# Designing a nanobody against an acyl carrier protein

The target was an acyl carrier protein from Bacteria candidate phyla.

Target sequence: MDKVILDKLYQIISQHTGVDPNDISPEQDFVDDLNISELELAEIISTIEDELEIEIDPEDAKAIRTVADLAIIIEEAGYL

Starting nanobody, numbered sequentially rather than by an antibody scheme: QVQLQESGGGLVEAGGSLRLSCLGSGLPDPFLSMGWFRQAPGKEREFVASILYSGRSTNYADSVKGRFTISRDNAKNTVYLQMSSLKPEDTAVYYCAGRSFGTPIVWGQGTQVTVSS

Structure prediction before any mutation:
């Protein structure tokens, strides 16, 4: 798992949730652990697509449950 | 509990083709990401290809681009590697790998591919 990708992801999640980036971990569920709605997650994903200049397939986005899932998708979508 | 089972390896002449399959079991849903790695004798295991849940986001090692195609069938929980224009340098044990929902990478046991000149 690329540390640069994880650090960026934690900052974006922190911007949307107010959670300290140091308190975010890969195993956290967006809904159950971070209390992020489906709509808020879509906004986080849109922010990632814009900031990282990548395109995330909507079907892959629907499969996301945890922070690690999103990190995997970013890594495999060809970021960098 | 969670398992990956490779099949389709074998001996093939250079310029030939093979299709590898990898069946996943022990999860209620398909893996988020599946992929193939390979290890030749005396070398480190190297990335070959990966594919995300949708089947549309793929990555390939430079050494196989244009010759190998990864695909998946989520209804069968299976990933495939279509190998074409095979070279002796492609000779290796090919390993399937899967990642899902924050779990550690799951590895298959490997299938031998041997490309004769």
């Amino acid at each position: 798992m690329d540390k640069v990708i994880l650090d960026k992801l934690y900052q974006i999640i922190s911007q949307h949730t107010g959670v300290d980036p140091n308190d975010i971990s890969p195993e956290q569920d967006f809904v159950d652990d971070l209390n992020i709605s489906e709509l808020e997650l879509a906004e986080i994903i849109s922010t990632i697509e814009d900031e990282l200049e990548i395109e995330i397939d909507p079907e892959d986005a629907k499969a996301i449950r945890t922070v690690a899932d999103l990190a995997i998708i970013i890594e495999e979508a060809g970021y960098l | 509990q969670v398992q990956l089972q490779e099949s389709g390896g074998g001996l093939v002449e250079a310029g030939g083709s093979l299709r590898l399959s990898c069946l996943g079991s022990g999860l209620p849903d398909p893996f988020l990401s599946m992929g193939w790695f390979r290890q030749a004798p005396g070398k480190e295991r190297e990335f070959v290809a990966s594919i995300l849940y949708s089947g549309r986001s793929t990555n390939y090692a430079d050494s196989v681009k244009g010759r190998f195609t990864i695909s998946r069938d989520n209804a069968k929980n299976t990933v495939y590697l279509q190998m074409s224009s095979l070279k002796p340098e492609d000779t290796a044990v090919y390993y399937c790998a899967g990642r899902s929902f924050g779990t550690p990478i799951v590895w298959g046991q490997g299938t031998q591919v041997t490309v004769s000149s």

All structures and all changes in binding described here were computed, and none was checked by experiment.

## L52E and Y53V

We begin with two replacements in CDR2, L52E and Y53V, which together scored far below the starting design, our initial baseline. The nanobody's L52 had rested against the target's D60, I73 and E76. Its neighbour Y53 had touched target E59 and A63, with a backbone hydrogen bond to D60.

The variant could not be placed reliably on the target. A glutamate between two acidic residues may have been repelled, but the pair did not reveal which replacement was responsible.

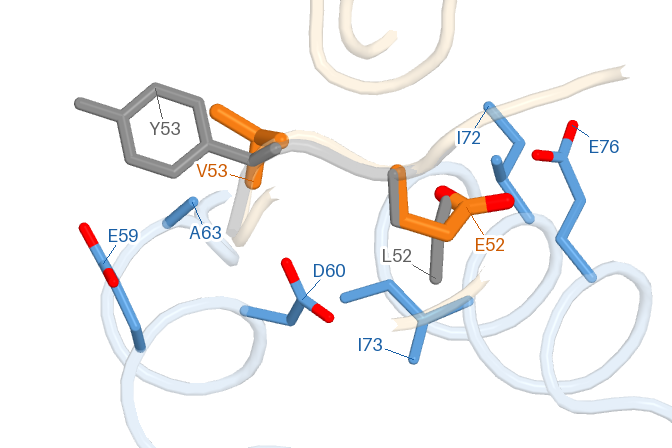
L52E and Y53V are overlaid on the earlier pose near target D60, A63, I73 and E76, with old side chains in gray, new ones in orange and target residues in blue. Each close-up shows one of several predicted models, with close polar atoms joined by dashes; the discussion ignores those that don't recur across predictions.

## L32Y

In CDR1, L32Y made the design much less likely to bind, by the model. The leucine had nestled against the target's D69, I72 and I73, pairing its greasy side chain with two isoleucines on a helix. With tyrosine, no dependable binding arrangement emerged. Plausibly, the rigid ring and its hydroxyl did not fit the available space.

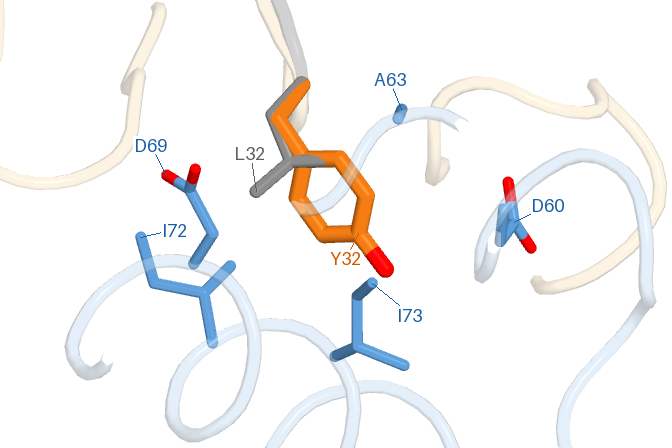
L32Y is overlaid on the earlier pose beside target D69, I72 and I73.

## F101G

The modelled interface improved greatly with F101G, in CDR3. The phenylalanine had leaned on the target's R65 while its backbone hydrogen-bonded to D69. Glycine kept the backbone bond and gave up the R65 contact, and the bond from nanobody S57 to target D60 also disappeared.

Lost contacts hardly explain a gain. Perhaps glycine relieved crowding or let the loop bend more comfortably. This design became the baseline.

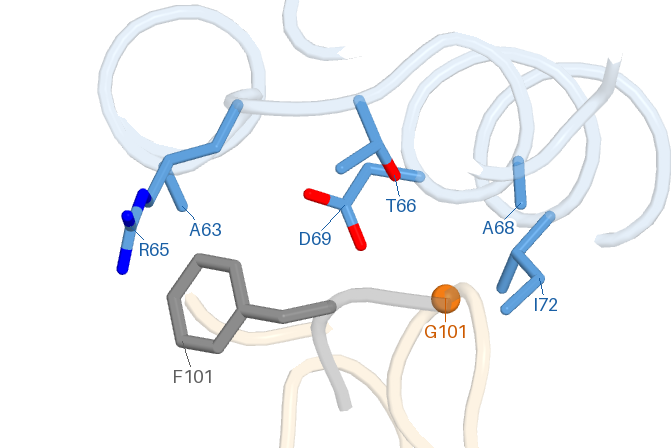
F101G is shown with target R65 and D69.

## L52F

Back in CDR2, L52F scored far below the new baseline. Phenylalanine touched the same target residues as leucine: D60, I73 and E76. Nearby, the nanobody's S57 regained its bond to D60, while its S54 lost touch with D57. These small shifts did not account for the drop, though the ring may have been the wrong shape for the site.

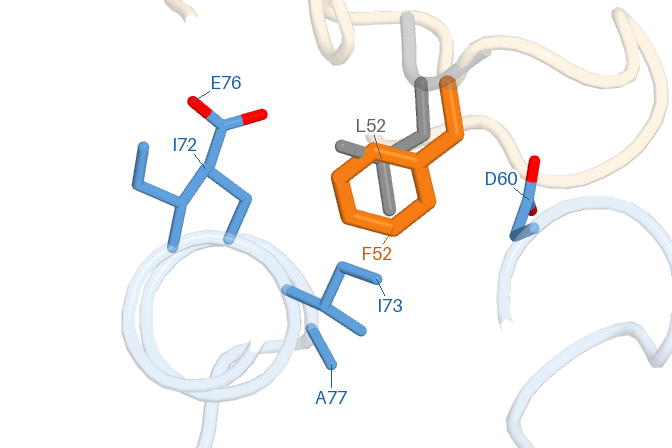
L52F is shown among target D60, I73 and E76.

## S33W and Y53I

With S33W in CDR1 and Y53I in CDR2, the design was expected to be a stronger binder. Serine 33 had offered only a hydrogen bond to the target's E76. Tryptophan, which combines a hydrogen-bond donor with a broad ring, kept that bond and also lay against I72 and E76. Isoleucine 53 preserved the tyrosine's contact with target A63, but not its backbone bond to D60.

Around them, nanobody S50 and N59 gained hydrogen bonds to E76 and S57 gained one to D60, while R99 lost its salt bridge to E76. The added packing and bonding may have helped, but neither replacement could be credited alone. Both entered the baseline.

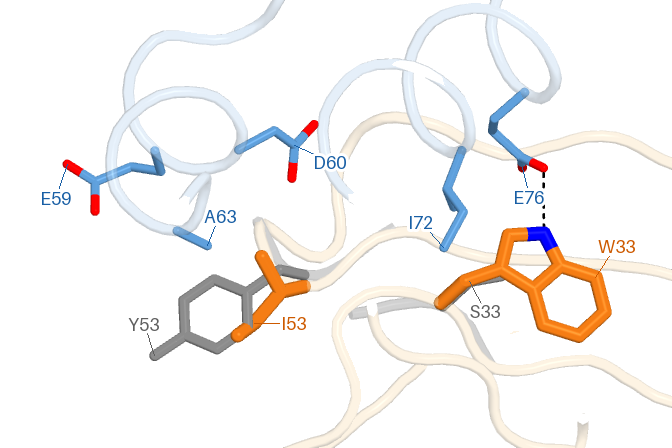
S33W and Y53I are shown with target D60, A63, I72 and E76.

## L32R

The modelled interface deteriorated sharply with L32R. Arginine formed a salt bridge with the target's D69, hydrogen-bonded to the backbone of A63 and touched A63 and I72. However, it lost the leucine's contact with I73, and nanobody N59 lost a hydrogen bond to E76.

Notice that a positive charge on an acidic surface was not enough. Taken with the tyrosine result, this suggested that position 32 needed a compact, nonpolar side chain.

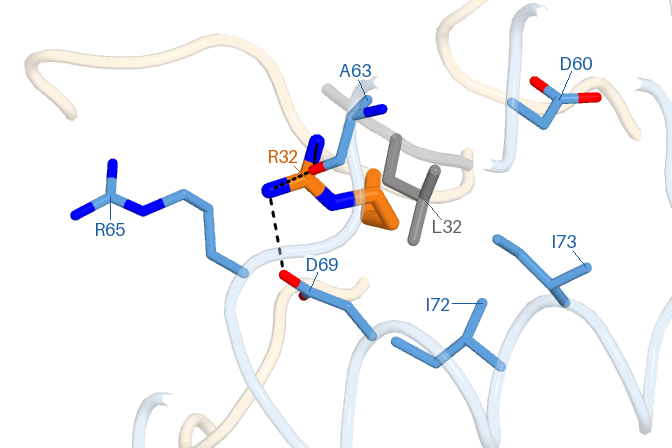
L32R is shown near target A63, D69, I72 and I73.

## L52R

Arginine at another leucine position, L52R, left the design far less likely to bind, by the model. The target's D60 and E76 might have seemed inviting partners, but the leucine had also covered I73, and the variant found no convincing pose. Like the phenylalanine result, this pointed to a site with little tolerance for a larger side chain.

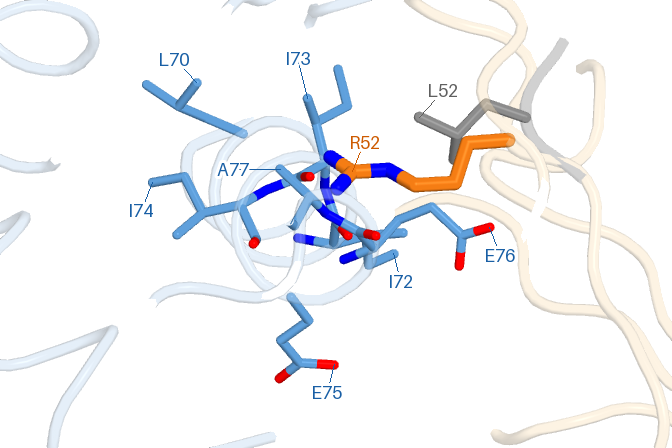
L52R is overlaid on the earlier pose near target I73 and E76.

## S54Q

A weaker binder was predicted for S54Q, in CDR2. Serine had touched the target's D57 and E59 and held D60 through both its backbone and its hydroxyl. Glutamine retained the backbone bond and lay against E59 and D60, but lost the side-chain bond and the D57 contact. Its longer arm probably put the polar group beyond the spot that serine reached.

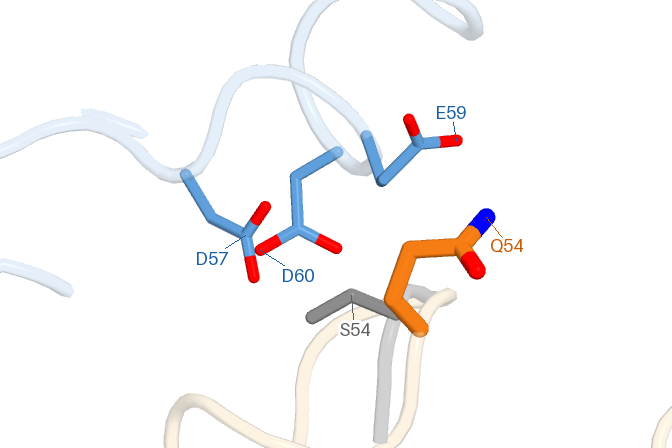
S54Q is shown with target D57, E59 and D60.

## I53S

One position earlier, I53S scored far below the baseline. Serine hydrogen-bonded to the target's D60 through both backbone and side chain, but abandoned the isoleucine's contact with A63. Nonpolar cover for that alanine was apparently worth more than extra bonds to an aspartate that already had partners.

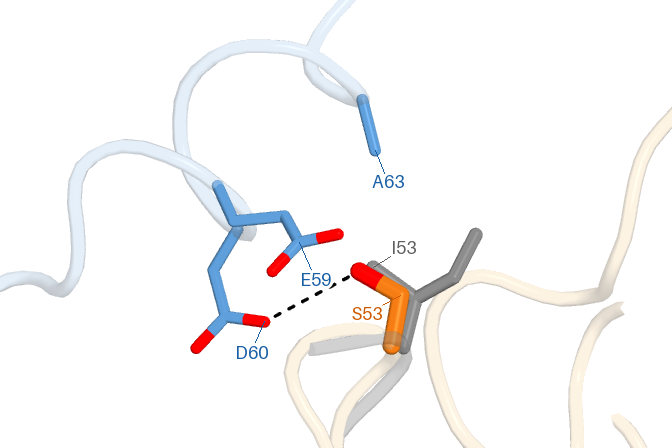
I53S is shown beside target D60 and A63.

## G101L

With G101L, the modelled interface deteriorated markedly. Leucine kept the backbone bond to the target's D69 and touched R65, much as the original phenylalanine had. Both bulky residues had now fared much worse than glycine, suggesting that room or flexibility mattered more here than reaching R65.

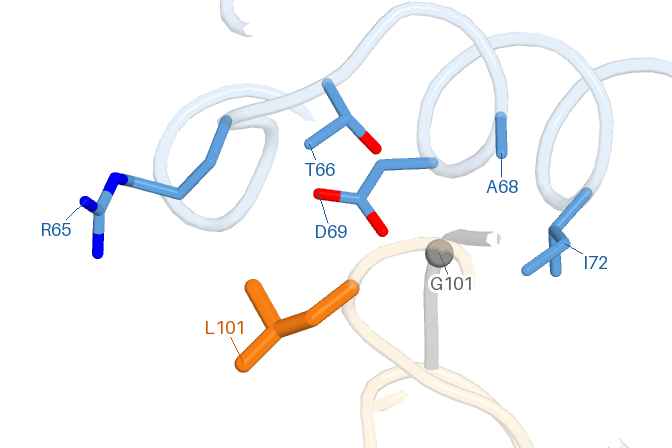
G101L is shown near target R65 and D69.

## I53S and G101F

The combination of I53S and G101F was expected to bind much more weakly than the baseline. Serine 53 again traded contact with the target's A63 for hydrogen bonding to D60. Phenylalanine 101 restored the R65 contact and kept the backbone bond to D69. Each residue had been unfavourable in an earlier single comparison, so both may have contributed.

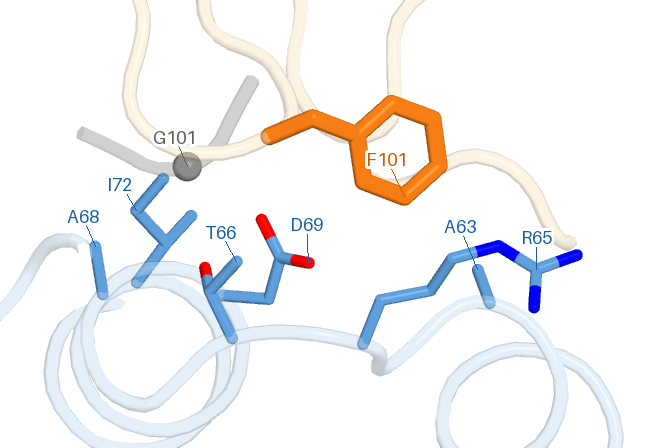
G101F is shown with target R65 and D69.

## S50T and R99Y

Pairing S50T in CDR2 with R99Y in CDR3 gave a design that scored far below the baseline. Threonine kept the serine's hydrogen bond to the target's E76. Tyrosine stayed against I72 and bonded to D69, but the arginine's salt bridge to E75 was gone.

Three other nanobody residues lost contacts: L32 with target I72, S57 with D60, and G101 with D69. The missing charge and this wider disturbance were plausible causes, although the two replacements were never separated.

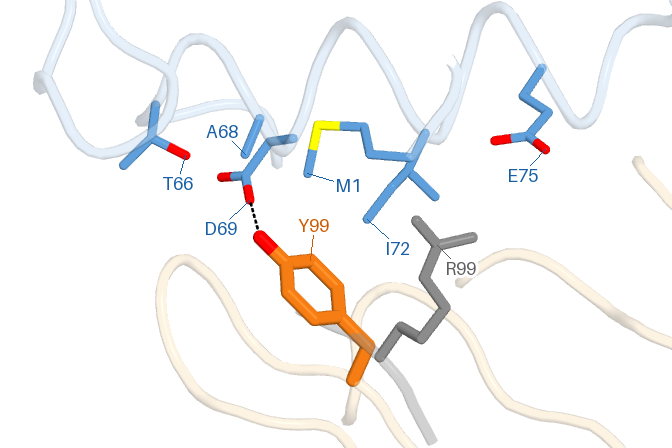
R99Y is shown with target D69, I72 and E75.

## S54Y

By the model, S54Y made binding much less likely. Tyrosine touched only the target's E59, giving up the D57 contact and both of the serine's bonds to D60. Nanobody S57 lost its bond to D60 too, and closer contact of R56 with target D57 and E59 did not compensate. Glutamine had lost part of this network and tyrosine lost more, consistent with a need for a small hydrogen-bond donor.

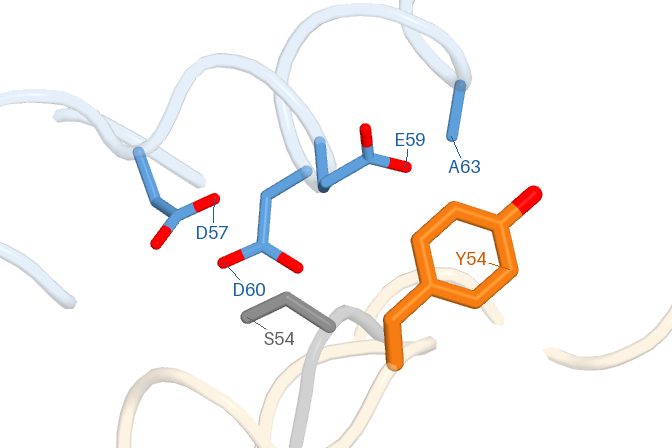
S54Y is shown near target D57, E59 and D60.

## G102Y

In CDR3, G102Y improved the modelled interface. The glycine had only grazed the target's A68. Tyrosine settled against A68 and reached P26 and E27 on a target loop, while nanobody I53 gained a backbone bond to D60.

Aromatic rings often sit well against proline, and the enlarged contact surface probably helped. So two adjacent positions had favoured very different side chains. This design became the baseline.

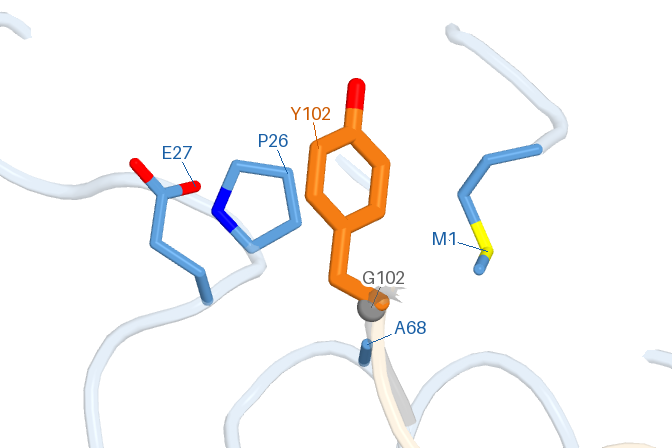
G102Y is shown with target P26, E27 and A68.

## L32I

The design with L32I scored about level with the baseline. Isoleucine kept the leucine's contacts with the target's D69, I72 and I73 and added A63. Elsewhere, nanobody W33 gained contact with E76 and S54 lost contact with D57. A nonpolar residue of the same size seemed to do the same job, and the baseline kept its leucine.

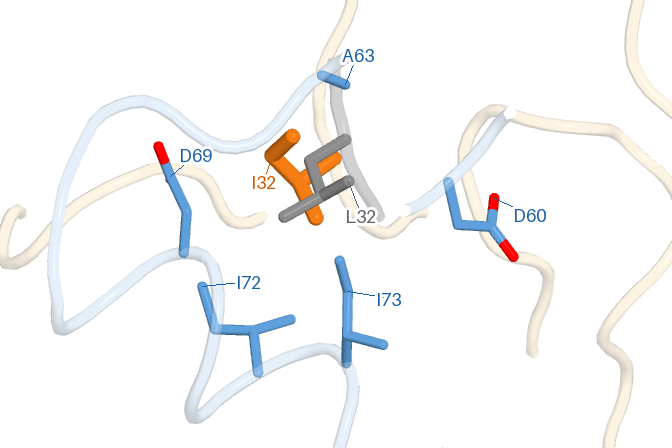
L32I is shown among target A63, D69, I72 and I73.

## S50Q

A much weaker binder was expected from S50Q. Glutamine still hydrogen-bonded to the target's E76 and now pressed against it as well. But nanobody W33 lost its bond to that glutamate, and N59 lost both a backbone bond and close contact with it. The longer side chain appeared to displace neighbours that shared the same partner.

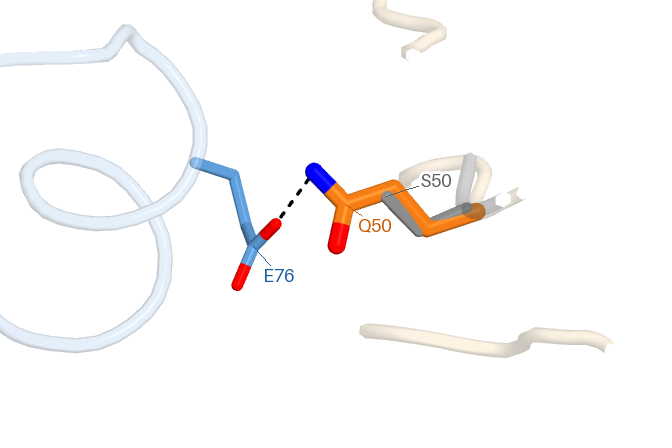
S50Q is shown beside target E76.

## What the predictions favoured

The best design carried S33W, Y53I, F101G and G102Y. It scored far above the starting nanobody, and its interface was modelled with confidence.

Final sequence: QVQLQESGGGLVEAGGSLRLSCLGSGLPDPFLWMGWFRQAPGKEREFVASILISGRSTNYADSVKGRFTISRDNAKNTVYLQMSSLKPEDTAVYYCAGRSGYTPIVWGQGTQVTVSS

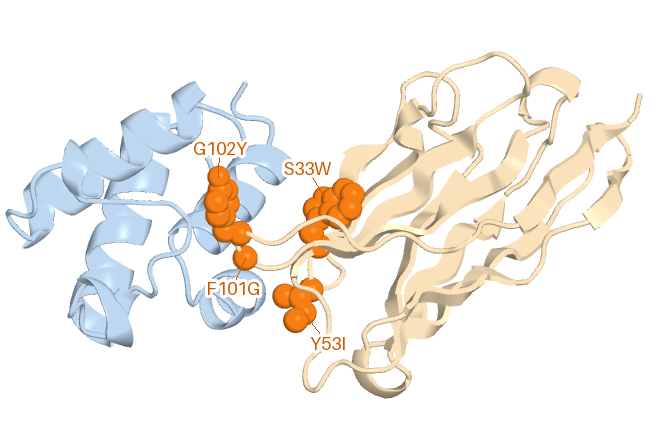
The final complex is shown with the target in pale blue, the nanobody in pale orange and the side chains that differ from the start as orange spheres.

The predictions favoured nonpolar cover for the target's A63, I72 and I73. That meant leucine or isoleucine at nanobody position 32, leucine at 52 and isoleucine at 53, the last introduced together with tryptophan at 33.

Around that patch, the favoured design met the target's acidic residues with well-placed partners. Nanobody S54, S57 and the backbone of I53 held D60, while W33, S50 and N59 held E76. The nanobody's R56 formed salt bridges with D57 and E59, and its R99 with E75. In CDR3, the model preferred glycine at 101, its backbone bonded to target D69, and tyrosine at 102, reaching P26, E27 and A68.

The predictions argued against aromatic rings or arginine at nanobody positions 32 and 52, serine at 53, long side chains at 50 and 54, and bulk at 101. In this model, a new hydrogen bond or salt bridge did not repay the loss of nonpolar contact with the target's helices.